Researcher: The target is the ubiquitin-like-conjugating enzyme ATG10: MEGAGEVERVTFLTDIMEIERLSKRLKEGWEVRSHTVGTDAVPYLIKRNVMRQLPISLEAADGDSHGSGSDGSILCNVTDSRHDACQLEELDVPVTGAPSVEGHRIESCQFEYHIIHSASYNVPVLYFTACKSDGKLLTLEEVWRQVPGSYQERLRHQRWTFITQQEHPLLGRPFFQLHPCRTADLMKSVAPISKGNYVVTWLSSVGPVVGLELPLAFANLCQAR

The starting minibinder is: MTPDQRAAKTIIKAMREGDIHFNFGIANFMTEIATPDQLDEFMEIISGYDYPLDELIQFFEDFGQNPERVKRAVDILRSKL

Computed backbone of the complex, before any changes:
């Protein structure tokens, strides 16, 4: 028995390969990548160049820890070219003309999502990074502010156990993470109802919190196997 | 206990204890990926718990994904008021 709400690595691999195959047909940008650690090739699922229009504080717009004391801003370009994980593509994206309100401006931020199986939790883990238009990384506070308001209100006492900043297990540099400690509990509830692709079921359940939306066509992977 | 009964119990427990965490994901799944028939069956089950229906309505309005599915779910709850 795969543990209650858990998924074995071999099933995880099958699931992400299904996602890549469907994603190619839909042009959704999900890819299976492999990263070598010692002699082991570790497969994972990645989606790059996800553009989101987010309100960013103007007081943070001067490009450094302008009195908040945050030192977590790292220019994406400094670390990008060697790792593939954070390379910004230059897209011809219209600047949203939305008016600035109350010390915020709408910026086009580039997100990149990685899905990696955790052997210790025996579940997938969502890692992500996000860059502002000037190439600086979002801070943890900025990431929290992009979480929809209903989640923020209901999770305000759990923020630091919900989204954390962690070393990426393959790349060895800081990424944001949806903490995996409660994932198996969730999946105990939803995986038996889904009866299909565990990874799609899980992403549809938790991805929206961090702006990751799956097209409805992916529901086909969660129907009667 | 059926999977739907277990999921409904999980939501109710989480709401009573004020510890939602990833359990919002049950609403995300049920209102996006689950079929309309699965959603209807689930909403009938969860509406049978001794818990304020207006709080359940708010929960699905807060965390539901597909607007048509959220409306479908909320309409079932409202029919029980």
């Amino acid at each position: 028995m795969e543990g209650a709400g858990e998924v074995e690595r071999v099933t995880f691999l099958t699931d992400i390969m299904e996602i890549e195959r469907l994603s190619k047909r839909l042009k959704e940008g999900w890819e299976v990548r492999s990263h070598t650690v010692g002699t082991d090739a570790v497969p994972y699922l990645i989606k790059r160049n996800v553009m989101r229009q987010l309100p960013i504080s103007l007081e943070a717009a001067d490009g450094d820890s302008h009195g908040s004391g945050s030192d977590g801003s790292i220019l994406c370009n400094v670390t990008d070219s060697r790792h593939d994980a954070c390379q910004l593509e230059e897209l011809d994206v219209p600047v949203t003309g939305a008016p600035s309100v109350e010390g915020h401006r709408i910026e086009s931020c580039q997100f990149e999502y990685h899905i990696i199986h955790s052997a210790s939790y025996n579940v997938p883990v969502l890692y992500f990074t996000a860059c502002k238009s000037d190439g600086k990384l979002l801070t943890l506070e900025e990431v929290w502010r992009q979480v929809p308001g209903s989640y923020q209100e209901r999770l305000r006492h759990q923020r630091w156990t919900f989204i954390t900043q962690q070393e990426h297990p393959l790349l060895g540099r800081p990424f944001f993470q949806l903490h995996p400690c409660r994932t198996a509990d969730l999946m105990k509830s939803v995986a038996p109802i889904s009866k299909g692709n565990y990874v799609v079921t899980w992403l549809s359940s938790v991805g929206p919190v961090v702006g990751l939306e799956l097209p409805l066509a992916f529901a086909n992977l969660c129907q009667a196997r | 206990m059926t999977p739907d009964q277990r999921a409904a119990k999980t939501i109710i427990k989480a709401m009573r204890e004020g510890d939602i965490h990833f359990n919002f994901g049950i609403a995300n799944f049920m209102t996006e990926i689950a079929t309309p028939d699965q959603l209807d069956e689930f909403m009938e089950i969860i509406s049978g718990y001794d818990y304020p229906l207006d709080e359940l309505i708010q929960f699905f309005e807060d965390f539901g994904q597909n607007p048509e599915r959220v409306k479908r779910a909320v309409d079932i709850l409202r029919s029980k008021l």

How does it sit?

Modeller: All structures and binding effects here are computed predictions, not experimental findings. The binder has 81 residues, and every target residue named is numbered above 100. Binder helix 2 lies against target helices, with Phe22 on Phe162 and Leu186, and Phe29 on Val190 and Ile193. Binder Asp19 and Asp62 form salt bridges with target Arg182 and Arg154, respectively.

Researcher: What does p.Thr35Lys + p.Asp62Lys do? Thr35 grazes Gln223, while Asp62 holds Ser150 and Arg154.

Modeller: It is predicted to diminish binding sharply, leaving no reliable pose. Lys62 may repel Arg154, though neither mutation is tested alone.

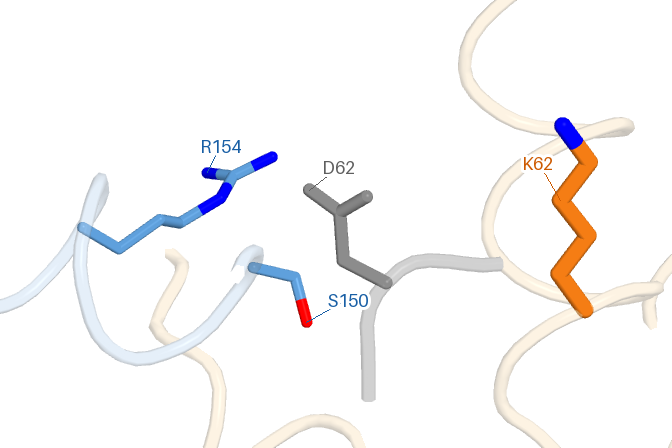
Binder p.Asp62Lys overlaid on the earlier pose, with the old side chain gray, the new orange, and target Ser150 and Arg154 blue. Here and below, any dashes link polar atoms that lie close in one sampled model; the text follows the consensus of the predictions, so the two can differ.

Researcher: And p.Asn28His + p.Phe29Asn? Asn28 hydrogen-bonds to Tyr151 and the Ser205 backbone; Phe29 covers Val190 and Ile193.

Modeller: Predicted binding is greatly diminished. The binder shifts, with His28 bonding to Ala219 and Gln223, and Asn29 to the Ile193 backbone. Losing aromatic packing and a polar anchor together probably dislodges it.

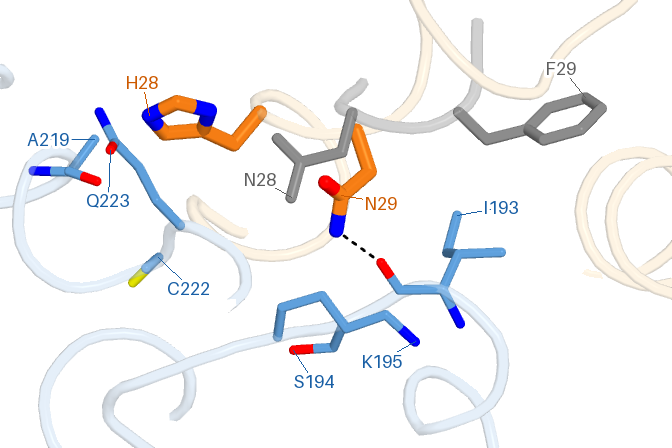
p.Asn28His + p.Phe29Asn near target Ile193, Ala219 and Gln223, with the old binder overlaid on the new pose.

Researcher: What about p.Ile26Glu + p.Asn28Phe, where Ile26 rests on Ser189 and Val190?

Modeller: This should diminish binding severely, by prediction, and the pose is uncertain. Glutamate likely suits that partly nonpolar patch poorly, and phenylalanine cannot supply Asn28's hydrogen bonds.

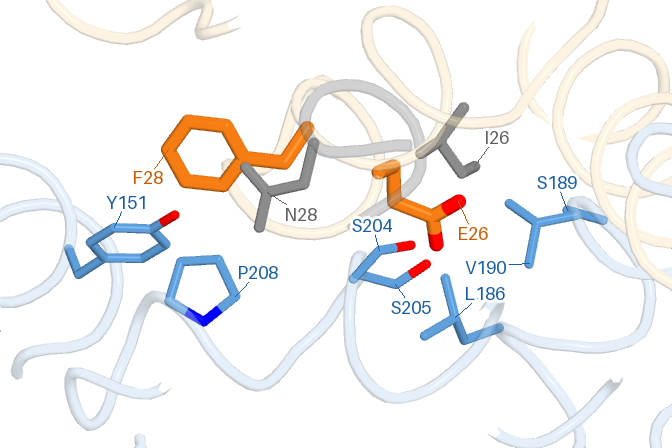
p.Ile26Glu + p.Asn28Phe on the earlier pose, near target Tyr151, Val190 and Ser205.

Researcher: Phe63 leans on Tyr151 and Arg154. How does p.Asn28His + p.Phe63Tyr fare?

Modeller: Modelled binding diminishes steeply, without a dependable pose. Histidine can hydrogen-bond, but perhaps not with asparagine's geometry.

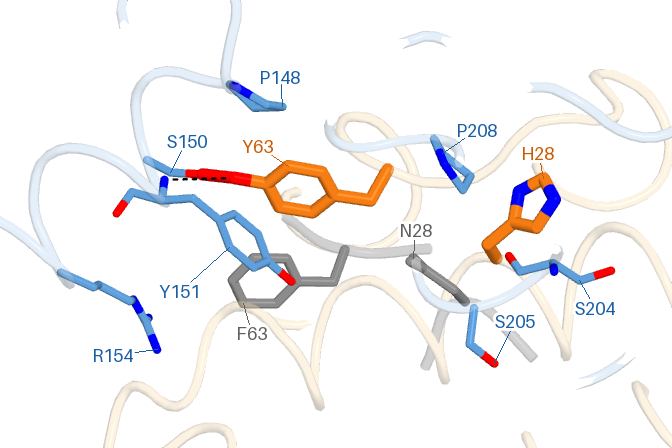
p.Asn28His + p.Phe63Tyr near target Tyr151, Arg154 and Ser205.

Researcher: And p.Phe22Met + p.Phe24Leu? Both rings touch Phe162, with Phe24 also on Tyr151 and Val209.

Modeller: The pair is predicted to diminish binding greatly. Leu24 keeps those partners, but Met22 reaches only Asp185 and Leu186, and hydrogen bonds from Thr10 and Asp19 disappear. Removing both rings may loosen the fit.

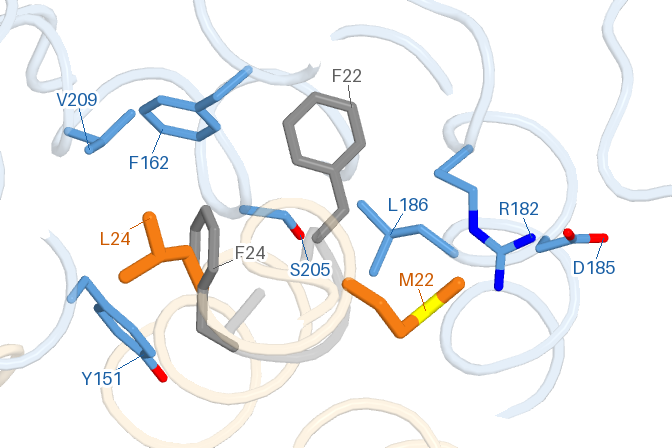
p.Phe22Met + p.Phe24Leu near target Tyr151, Phe162 and Leu186.

Researcher: What of p.Phe24Tyr + p.Gln58Trp? Gln58 only brushes Arg154.

Modeller: Expected binding is much diminished, with no trustworthy placement. Burying a hydroxyl or adding tryptophan's bulk could be responsible.

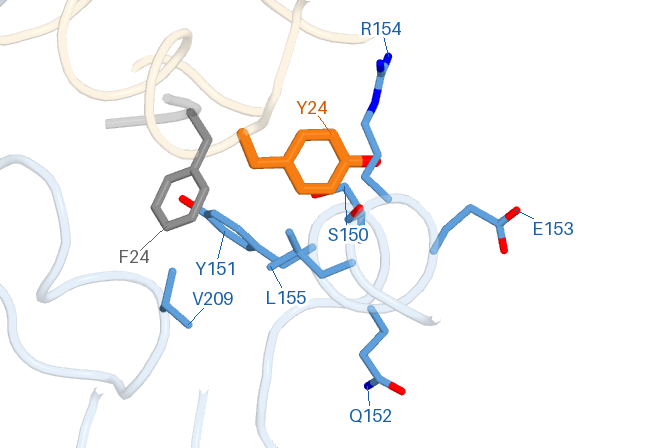
p.Phe24Tyr on the earlier pose, near target Tyr151 and Val209.

Researcher: And p.Asp4Glu + p.Gln58Phe, with Asp4 just skimming Ile193?

Modeller: This candidate is predicted to diminish binding heavily, and no clear pose emerges. Such marginal contacts do not explain it.

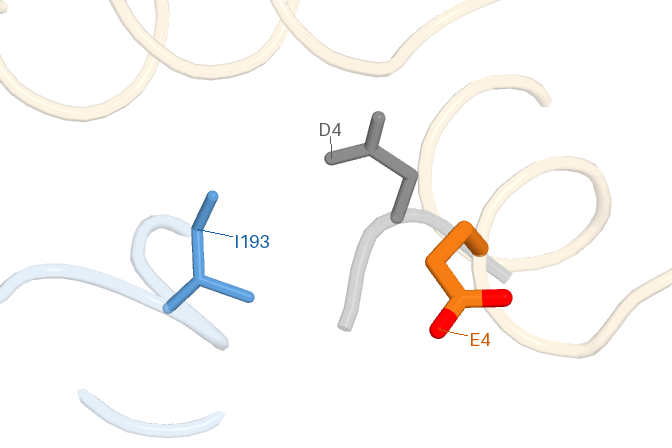
p.Asp4Glu beside target Ile193.

Researcher: Asn23 lightly touches Arg182 and Leu186. What happens with p.Asn23Val + p.Asn28Tyr?

Modeller: Computed binding diminishes drastically, and placement is unresolved. Tyrosine is probably too large to reproduce Asn28's link between Tyr151 and Ser205.

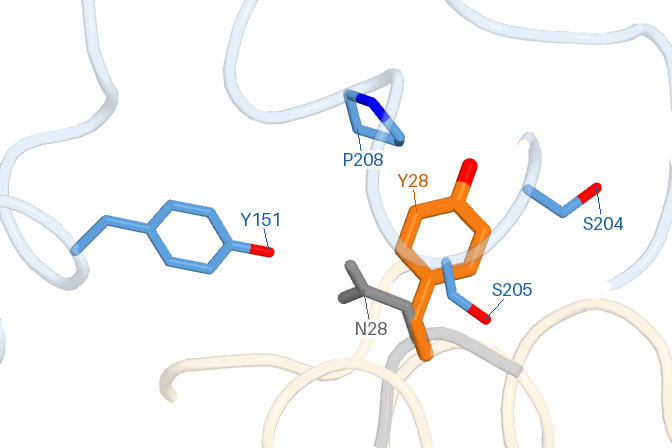
p.Asn28Tyr near target Tyr151 and Ser205.

Researcher: How about p.Gly25Tyr + p.Asn28Ser? Gly25's backbone hydrogen-bonds to Ser205.

Modeller: It is predicted to diminish binding sharply, with no credible pose. A ring may block the close approach glycine allows, and serine may fall short of Asn28's partners.

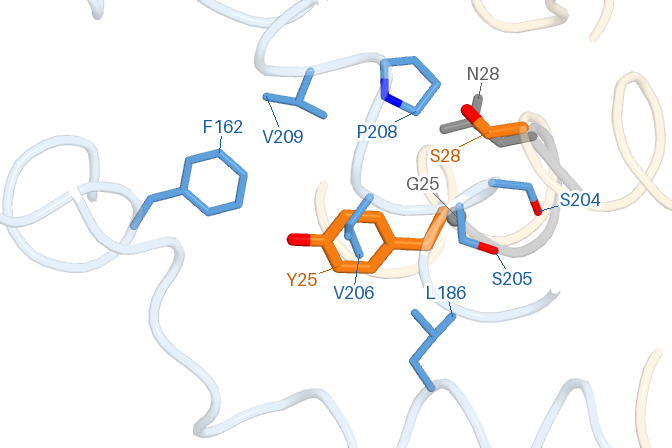
p.Gly25Tyr + p.Asn28Ser near target Ser205, Val206 and Pro208.

Researcher: And p.Asp4Leu + p.His21Met? Asp4 borders Ile193; His21 contacts Gln158, Phe162 and Arg182.

Modeller: This is predicted to boost binding and becomes the incumbent. Leu4 settles against Ile193, and Met21 against Phe162, Arg182 and Leu186, while Ile20 gains Leu155. Better nonpolar packing seems to outweigh the hydrogen bonds lost from Thr10 and Asp19, though the mutations' shares are unknown.

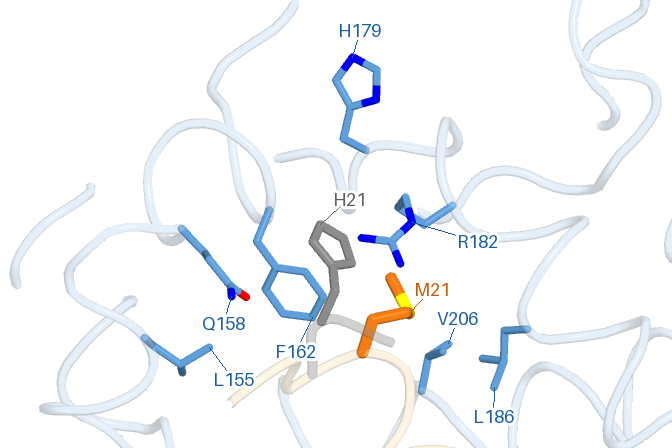
p.His21Met near target Phe162, Arg182 and Leu186.

Researcher: Phe24 now touches Val209, and Ile26 touches Ser189. What does p.Phe24Trp + p.Ile26Arg do?

Modeller: Predicted binding diminishes. Trp24 spreads across Tyr151, Phe162, Val206 and Val209, and Arg26 hydrogen-bonds to Ser189, but Asn28 loses Pro208 and Phe63 loses Ser150. The added bulk may displace neighbouring contacts.

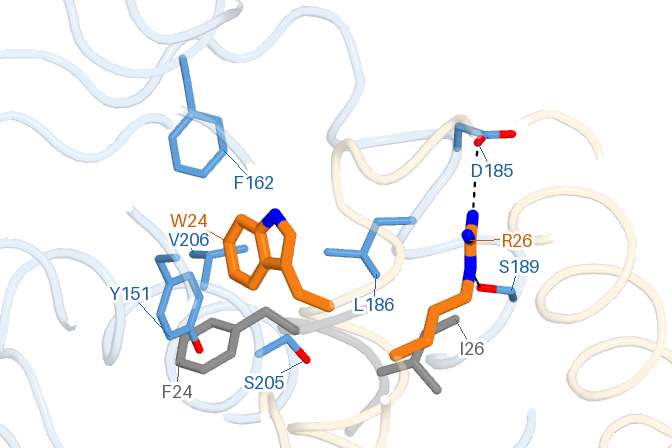
p.Phe24Trp + p.Ile26Arg near target Tyr151, Phe162 and Ser189.

Researcher: And p.Phe22Met + p.Ile33Leu? Phe22 meets Arg182, Asp185 and Leu186; Ile33 meets Ser204, Ala219 and Cys222.

Modeller: Together they boost predicted binding, and both carry forward. Met22 keeps the same partners, while Leu33 trades Cys222 for Val200, perhaps fitting better with its different branching. Methionine is thus acceptable at 22 here, so its earlier setback may reflect Leu24 or the different background.

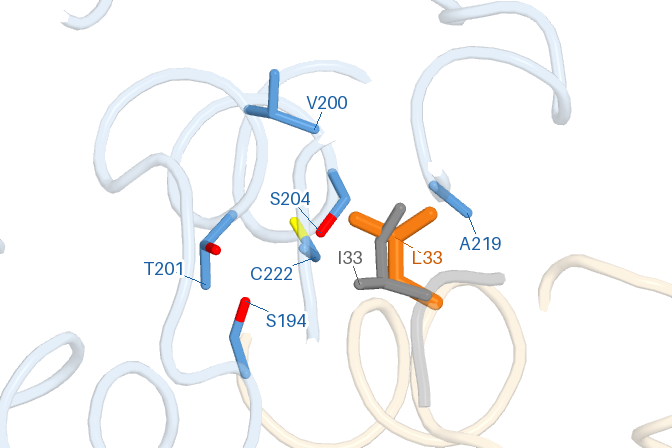
p.Ile33Leu near target Val200, Ser204 and Ala219.

Researcher: What about p.Gly18Ser + p.Phe59Asn? Gly18 scarcely reaches Gln158, and Phe59 grazes Arg154.

Modeller: Predicted binding is essentially unchanged, so the incumbent stays. Ser18 remains peripheral and Asn59 hydrogen-bonds to Arg154, but Gln38's packing on Ile193 is lost. Gains and losses may cancel.

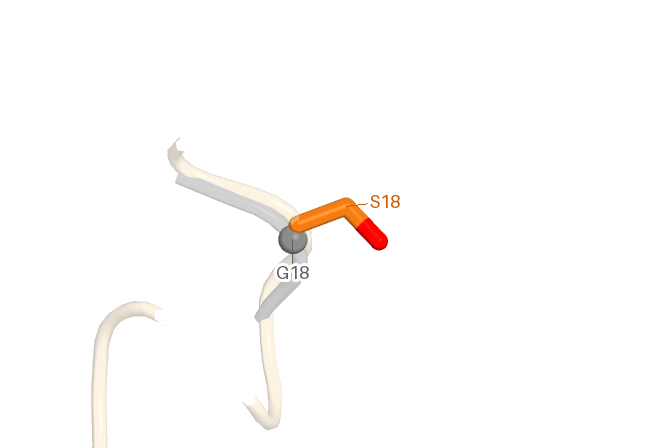
p.Gly18Ser, with no target residue close enough to draw.

Researcher: Leu4 sits on Ile193 and Met21 on Phe162. How does p.Leu4Asp + p.Met21Asn compare?

Modeller: It is predicted to diminish binding greatly, leaving the pose undetermined. Polar replacements presumably forfeit the hydrophobic packing at these sites.

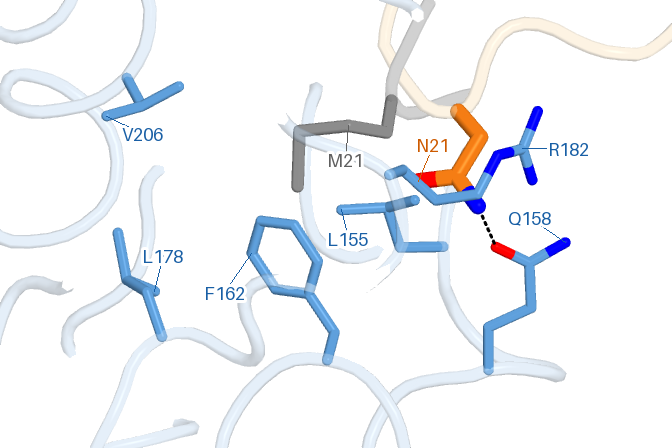
p.Met21Asn near target Phe162 and Arg182.

Researcher: And p.Phe24Ala + p.Glu32Lys? Phe24 lies against Tyr151 and Arg154; Glu32 brushes Leu214 and Leu216.

Modeller: A boost in binding is predicted, making this the incumbent. Ala24 retains Tyr151, Lys32 hydrogen-bonds to the Leu214 backbone, Ile20 gains Tyr151 and Met30 gains Ile193. Lysine can donate to a carbonyl, which glutamate cannot. Alanine may let the helix settle, although the Leu24 candidate cautions against assuming smaller is always better.

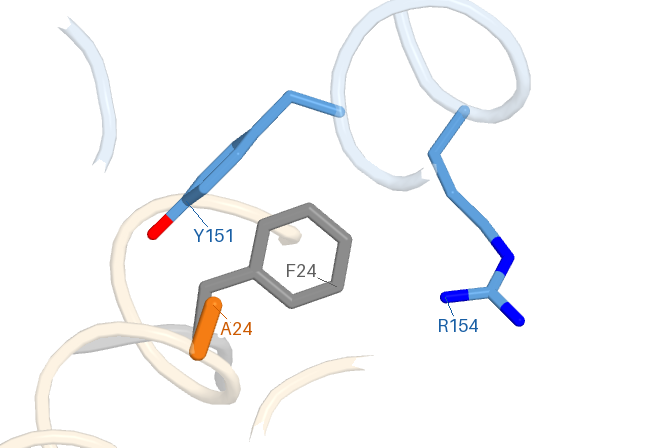
p.Phe24Ala near target Tyr151 and Arg154.

Researcher: What of p.Asn28Leu + p.Gln38Leu? Asn28 still bonds to Tyr151 and Ser205, and Gln38 to the Ile193 backbone.

Modeller: Modelled binding is severely diminished. Leu28 still touches Ser205 and Pro208, and Leu38 touches Ile193, but the hydrogen bonds vanish. Similar bulk apparently cannot replace the amides.

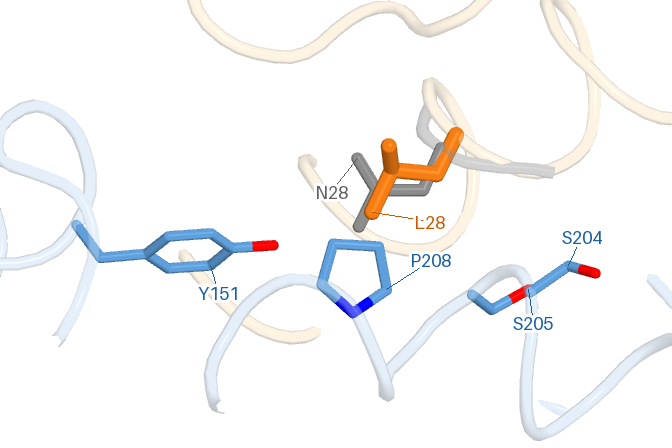
p.Asn28Leu near target Tyr151, Ser205 and Pro208.

Researcher: And p.Arg6Glu + p.Ala7Tyr? Arg6 has no lasting target contact, and Ala7 skims Ser189 and Ile193.

Modeller: These mutations are predicted to diminish binding steeply. Glu6 stays unengaged, while Tyr7 presses on Ser189, Val190 and Ile193. Gly25, Ile26 and Met30 lose contacts, suggesting that the ring wedges helix 2 away.

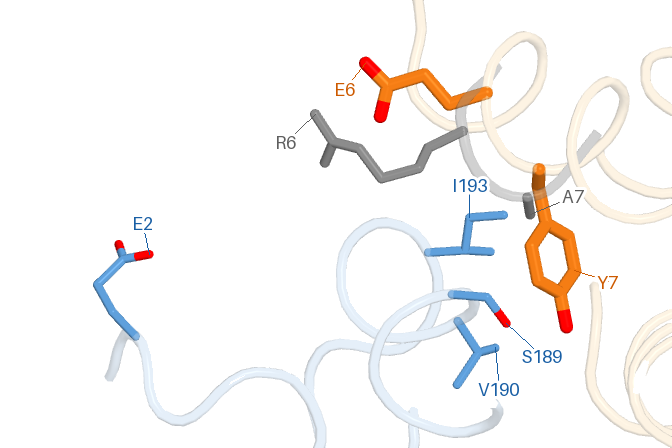
p.Arg6Glu + p.Ala7Tyr near target Ser189, Val190 and Ile193.

Researcher: How about p.Phe29Leu + p.Lys32Trp? Phe29 spans Val190, Ile193, Ser194 and Thr201; Lys32 bonds to Leu214.

Modeller: Binding is expected to diminish. Trp32 keeps that bond and packs broadly, including on Val200 and Phe218, but Leu29 retains only Val190 and Thr201, and Gly25 loses Ser205. Leucine may underfill its site, or tryptophan may shift the helix.

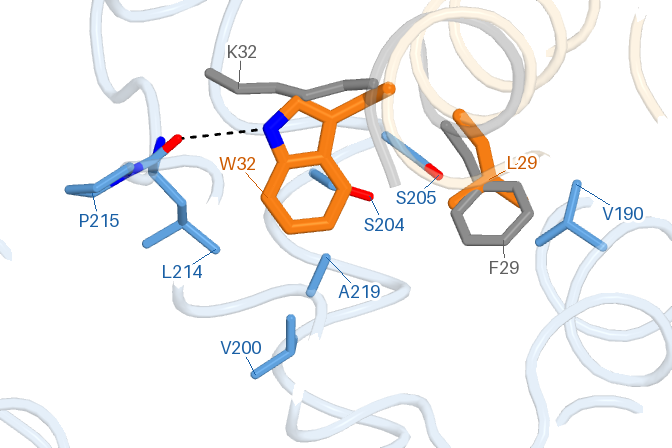
p.Phe29Leu + p.Lys32Trp near target Val190, Val200 and Leu214.

Researcher: Which design is best overall?

Modeller: The incumbent, p.Asp4Leu + p.His21Met + p.Phe22Met + p.Phe24Ala + p.Glu32Lys + p.Ile33Leu, is predicted to boost binding greatly over the start, with a confidently modelled interface.

Its sequence is: MTPLQRAAKTIIKAMREGDIMMNAGIANFMTKLATPDQLDEFMEIISGYDYPLDELIQFFEDFGQNPERVKRAVDILRSKL

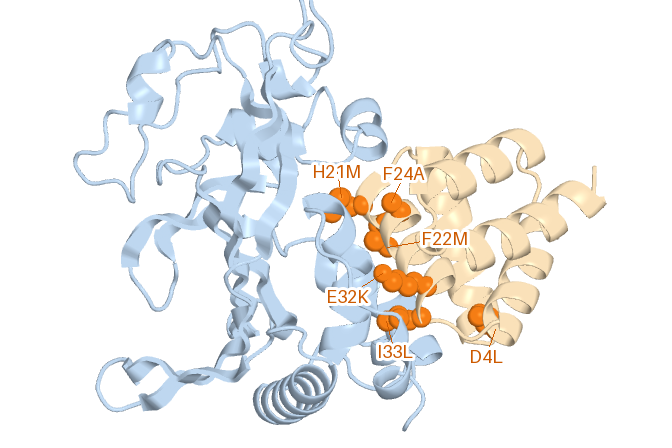
The final complex, with the target pale blue, the binder pale orange and changed side chains as orange spheres.

Researcher: What does this target want from a binder?

Modeller: The predictions favor a closely seated helix 2 with nonpolar side chains: Met21 on Phe162, Met22 on Leu186, Phe29 on Val190 and Ile193, and Leu33 by Val200, supported by Leu4 on Ile193. They favor small residues at 24 and 25, hydrogen bonds from Asn28, Lys32 and Gln38, and aspartates at 19 and 62 facing the target's arginines.

Because mutations come in pairs, individual roles remain inferences. Still, the predictions argue against replacing Asn28, shrinking Phe29, reversing the charge at 62, putting charge at 26, or adding bulk at 7, 24 or 25. Extra local contacts do not appear to help when they unseat the rest of the helix.